# Editing a nanobody against Yersinia pestis YebF

The target is the YebF/Cmi domain of the Yersinia pestis protein YebF: KVPACIGLNQSQVATQVKRDFLQNRIPRWEADKKQLGTDKPVVWINVVDIIGKDDIWQVPLIARGNKGDKTYQVVLDCKSGTMTYTGL

The starting binder is a nanobody (VHH): QLQLVESGGGLVQAGGSMRLSCAASRNVGGYIVGWHRQAPGKQRELVAKILRSIKIYADSVKGRFTISRDNTKNTVYLQMNSLKVEDTAVYYCAAKDVLLKRTYWGQGTQVTVSS

Predicted starting complex, target first:
Amino acid sequence: KVPACIGLNQSQVATQVKRDFLQNRIPRWEADKKQLGTDKPVVWINVVDIIGKDDIWQVPLIARGNKGDKTYQVVLDCKSGTMTYTGL
Amino acid sequence: QLQLVESGGGLVQAGGSMRLSCAASRNVGGYIVGWHRQAPGKQRELVAKILRSIKIYADSVKGRFTISRDNTKNTVYLQMNSLKVEDTAVYYCAAKDVLLKRTYWGQGTQVTVSS
Repeated sequence: KVPACIGLNQSQVATQVKRDFLQNRIPRWEADKKQLGTDKPVVWINVVDIIGKDDIWQVPLIARGNKGDKTYQVVLDCKSGTMTYTGL
Repeated sequence: QLQLVESGGGLVQAGGSMRLSCAASRNVGGYIVGWHRQAPGKQRELVAKILRSIKIYADSVKGRFTISRDNTKNTVYLQMNSLKVEDTAVYYCAAKDVLLKRTYWGQGTQVTVSS
């Protein structure tokens, strides 16, 4: 589950997604961690790429590690309280 | 339904350039739109894809191909420079709707690079 996200702007949504990726997702995803070569990648979200408002947000996220980059499309569903990551 | 139509393919000499177009029947600004290619006897492979400002390329085409979009025309382009015989393939446009978990494909356009 993720923190409540109704009423957030794009910058605040980006912050929540970065936090979730670094704290909850990448530590658990061994294949992605190995592809990146680190469990502490540099994370970048360009807020102009964020799509959506209020209930559902689509957030492109780039993670840069020692062995390369990986890009995700992150769907943040504020009604269900979930974040879903799809690798690009 | 989303429909994708590729155009711009044909015959080109090695070292030449060509631009492919993928016209969408509606706005695809929220989709992952990309180009894939399939040479005879080979599996279809990713060439390039674009999501908003993010562009991703296969290693074999980096520095030679550029993907771009024109949202006012609902069109995604693939500019192919420094073409090689190995680039010969049918090129397919694909658009993925991550929310609906659906991928739409065009019918493909042939690119033939002669030596």

The site lies mostly on the target's strands, with D49 in a neighboring helix. In the starting design, the nanobody's CDR2 region covers target D49, I51, P60, I62 and T71, while CDR3 meets Q58, Q73 and V75. Side chains from CDR1 and CDR2 gather around target L88.

All structures and changes in binding described here are computed predictions, not measurements. Residues are numbered sequentially along each chain, not by an antibody scheme.

## 1. What does K49W do in CDR2?

Result: The mutant is predicted to bind worse than the starting design.

Binder K49 rests against target L88. With tryptophan there, the model finds no reliable placement for the nanobody. A rigid double ring may be too bulky for a space that accepts a slender, flexible chain.

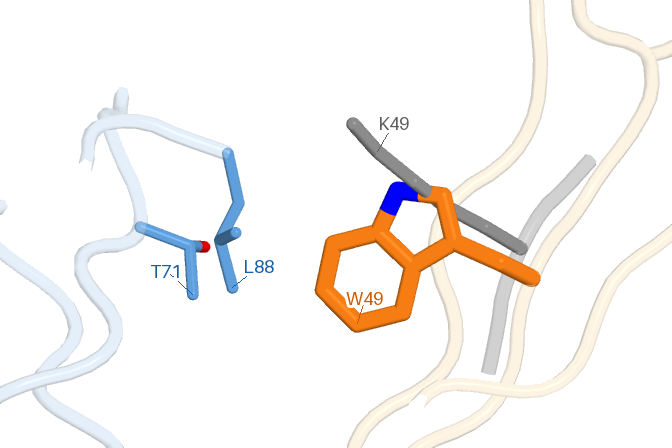
K49W near target T71 and L88, with the old side chain in gray, the new one in orange and target residues in blue. Dashes in these pictures mark polar contacts in a single prediction; the text follows the consensus of the predictions, so the two can differ.

## 2. How does R102K affect binding?

Result: Predicted affinity is essentially unchanged, and the starting design stays.

Binder R102, in CDR3, has no lasting contact with the target, and lysine preserves its positive charge. That fits a neutral outcome, although the mutant's bound arrangement is uncertain.

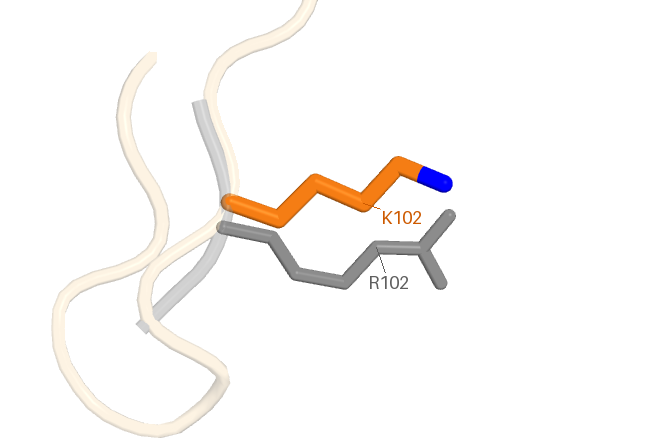
R102K, with no target residue near enough to draw.

## 3. What happens with S53N?

Result: This edit is predicted to diminish binding.

Binder S53, in CDR2, hydrogen-bonds to target D49 through both its backbone and its hydroxyl. Asparagine can also donate hydrogen bonds, but its longer side chain may not fit this close pairing. The mutant gives no dependable structure in which to check.

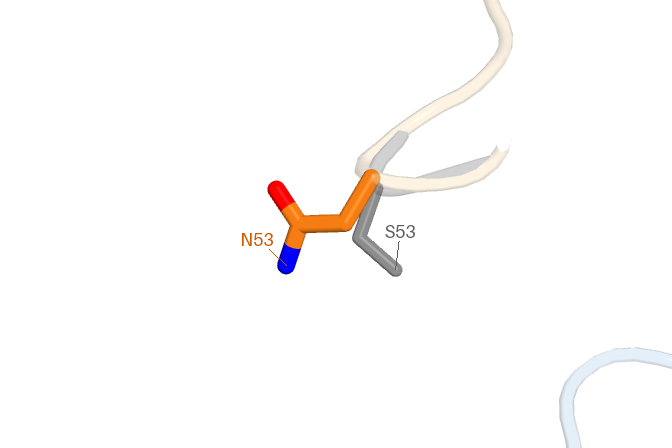
S53N, with the old binder laid onto the new pose and no target residue close enough to show.

## 4. How does I32T fare in CDR1?

Result: Predicted affinity probably decreases, so isoleucine stays.

Binder I32 makes a hydrophobic contact with target L88. Threonine is similarly branched but smaller and more polar, which could make it a poorer partner for leucine. Where the mutant sits on the target is unclear.

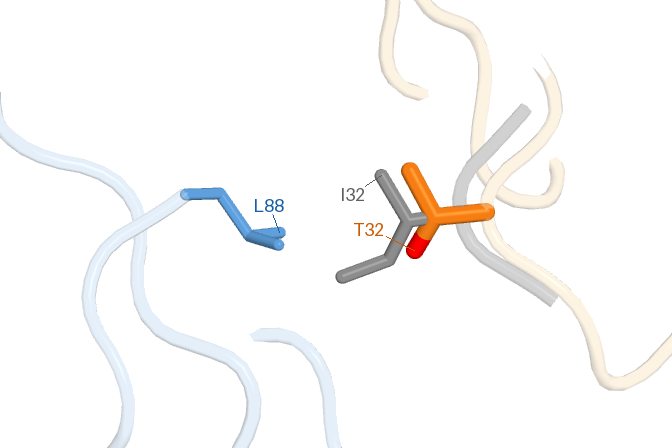
I32T beside target L88.

## 5. What does V98E do in CDR3?

Result: The mutant is predicted to bind worse.

Binder V98 lies against target Q73. Glutamate brings extra length and a charge that is costly to shield from water. Either could be the trouble, but the modelled complex is too uncertain to say.

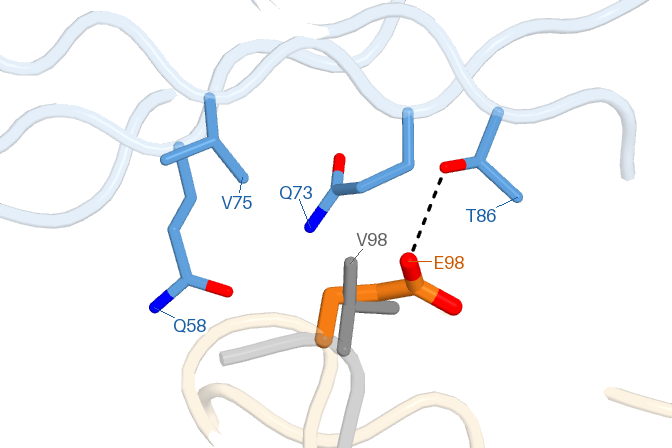
V98E with target Q58, Q73, V75 and T86.

## 6. What is the effect of R52N?

Result: Predicted affinity decreases, leaving the starting sequence as the best design so far.

Binder R52, in CDR2, hydrogen-bonds to the backbone of target V48 and D49 and leans on D49 and I51. Asparagine may be too short to reproduce or replace these contacts, though no trustworthy pose emerges for it.

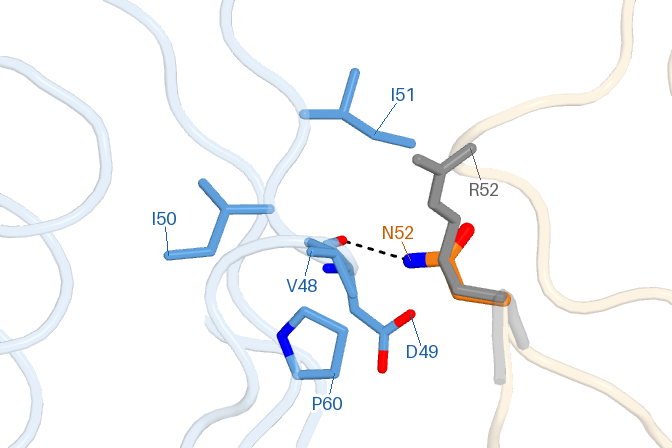
R52N with target V48, D49, I50, I51 and P60.

## 7. How does Y31L affect binding?

Result: The edit is predicted to boost binding greatly, and this mutant becomes the best design so far.

Neither tyrosine nor leucine at this CDR1 position holds a consistent contact with the target. The gains appear elsewhere: binder K49 adds a hydrogen bond to the backbone of target L88, and binder V98 now touches target T86. The smaller residue may let the loops settle differently, an indirect effect that the contacts only hint at.

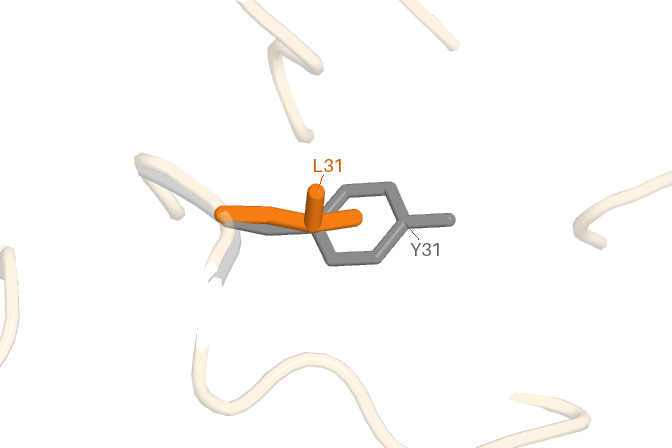
Y31L, with no target residue within drawing range.

## 8. What happens when I32N is added?

Result: This mutant is predicted to bind worse than the Y31L design, and the edit is dropped.

Where binder I32 sits against target L88, asparagine only grazes L88 and Q73. Binder K49 loses both its hydrogen bond and its packing with L88, and binder L51 leaves target P60. New contacts, from binder I54 to target P60 and binder V98 to target Q58, apparently do not compensate. Together with the less certain I32T result, this suggests that position 32 needs a hydrophobic side chain.

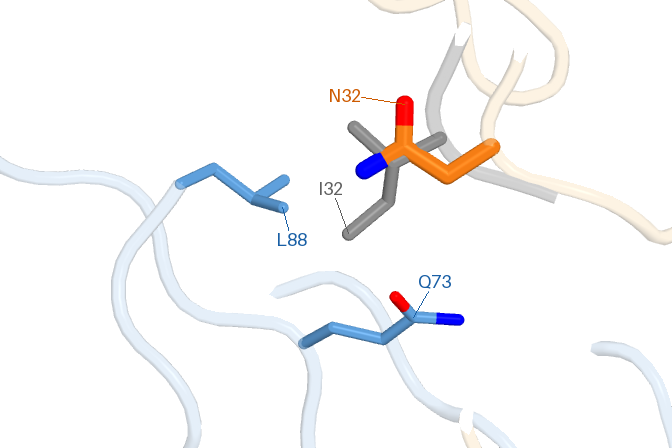
I32N beside target Q73 and L88.

## 9. What does V28I do in CDR1?

Result: Predicted affinity increases slightly, so V28I joins Y31L in the best design so far.

The edit adds one carbon to a branched hydrophobic side chain. Neither version steadily engages the target, so the contacts do not explain the small gain.

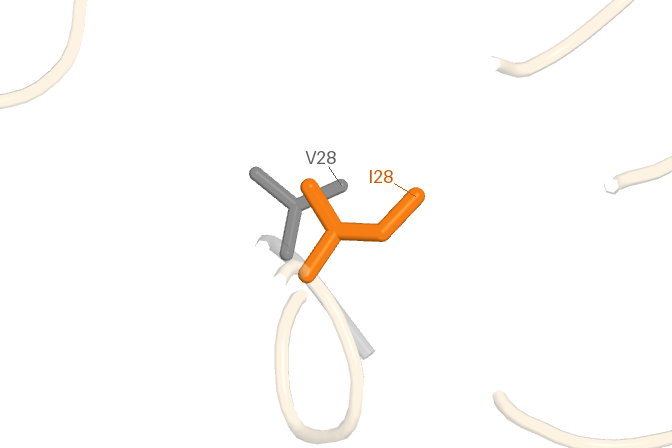
V28I, with no target residue close enough to appear.

## 10. How does R52E fare in CDR2?

Result: The mutant is predicted to bind better, and R52E is carried forward with V28I/Y31L.

Glutamate gives up arginine's hydrogen bonds to the target backbone and its contact with target I51. It stays against target D49 and picks up P60. Charge pairing is an unlikely explanation, since glutamate and aspartate would ordinarily repel. The fit against P60 may contribute, and the lost hydrogen bonds appear dispensable in this design.

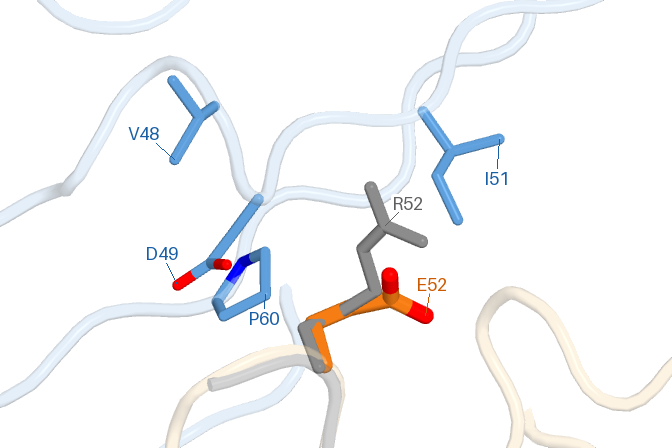
R52E with target V48, D49, I51 and P60.

## 11. What follows from E52M?

Result: Predicted affinity decreases relative to V28I/Y31L/R52E, so glutamate stays.

Methionine keeps the contact with target D49 but trades P60 for I51, the residue arginine also touches. Binder K49 loses its hydrogen bond to the target L88 backbone as well. Both arginine and methionine compare unfavorably with glutamate, which suggests that lying toward P60 suits this position better than reaching for I51.

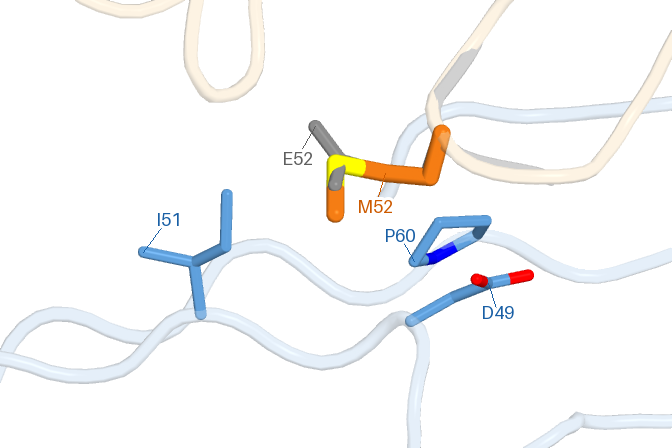
E52M with target D49, I51 and P60.

## 12. What is the effect of V98N?

Result: The edit is predicted to diminish binding and is not kept.

Asparagine preserves valine's contacts with target Q73 and T86 and even adds a hydrogen bond to Q73. Elsewhere, binder E52 comes off target P60, and binder K49 no longer hydrogen-bonds to target L88. The new bond may not repay the cost of partly burying a polar group and shifting the rest of the interface.

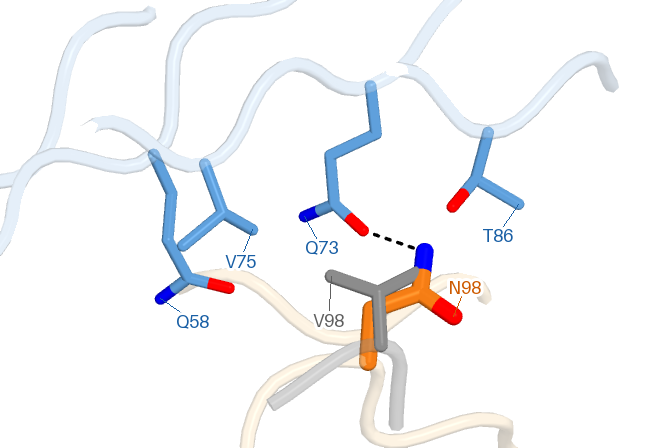
V98N among target Q58, Q73, V75 and T86.

## 13. How does V98L compare?

Result: It is predicted to bind worse than the best design so far, and valine stays.

Leucine still touches target Q73 and T86, and binder L99 gains a contact with target I56. However, the backbone of binder G30 loses a hydrogen bond to target Q73, and binder E52 parts from target P60. Since leucine and valine are both hydrophobic, size or shape is the likely issue: the longer chain may nudge the other loops out of place.

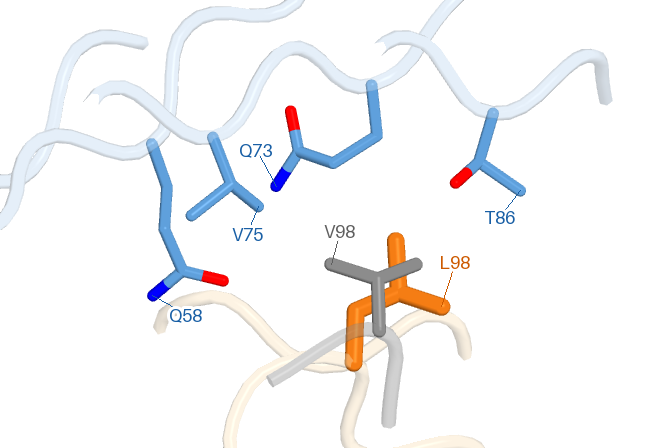
V98L among target Q58, Q73, V75 and T86.

## 14. What does K49M do in CDR2?

Result: Predicted binding stays about level, and the edit is not carried forward.

Methionine lies against target L88 as lysine does, but lacks the hydrogen bond to its backbone. Binder V98 also gains a contact with target V75. Set beside K49W, this suggests that a slim, flexible chain matters more here than charge. It also cautions against blaming the earlier setbacks on the loss of that hydrogen bond alone.

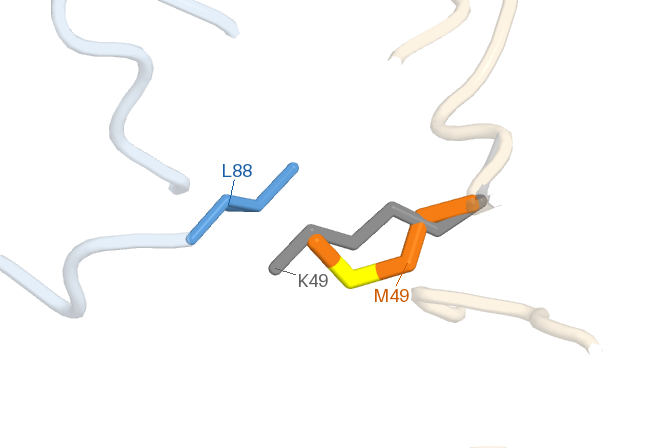
K49M beside target L88.

## The final design

The best design overall is V28I/Y31L/R52E: QLQLVESGGGLVQAGGSMRLSCAASRNIGGLIVGWHRQAPGKQRELVAKILESIKIYADSVKGRFTISRDNTKNTVYLQMNSLKVEDTAVYYCAAKDVLLKRTYWGQGTQVTVSS

It is predicted to bind far better than the starting nanobody, and its interface is modelled with confidence. The largest step comes from Y31L, and only R52E alters a residue in steady contact with the target.

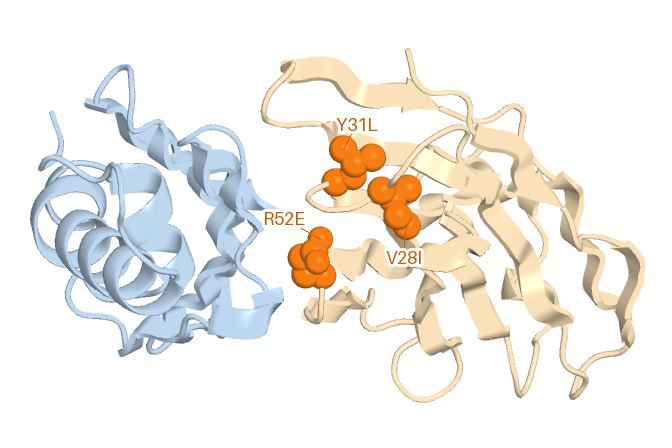
The whole final complex, with the target in pale blue, the binder in pale orange and the side chains changed by V28I/Y31L/R52E as orange spheres.

## What YebF wants from a binder

The predictions favor a largely hydrophobic surface laid across the target's strands. Binder I32, K49, L51 and I56 surround target L88. Position 32 does best with isoleucine rather than a small polar residue, while position 49 accepts lysine or methionine but disfavors bulky tryptophan. Binder L51 also covers target P60 and Q73, binder I54 meets P60, I62 and T71, and binder L99 meets Q58 and V75, though no edit tests these positions.

Polar contacts appear to depend on fit. Target D49 is better served by serine than by asparagine at binder position 53, and target Q73 hydrogen-bonds to the backbone of binder G30. At position 52, glutamate lying against target D49 and P60 is the favored residue among those tried. At position 98, facing target Q73 and T86, compact valine is preferred to glutamate, asparagine and leucine.

Finally, the predictions favor leucine at binder position 31 and, slightly, isoleucine at 28, so loop residues outside the contact surface deserve attention. They argue against adding bulk or a hydrogen bond at one spot when it disturbs contacts elsewhere.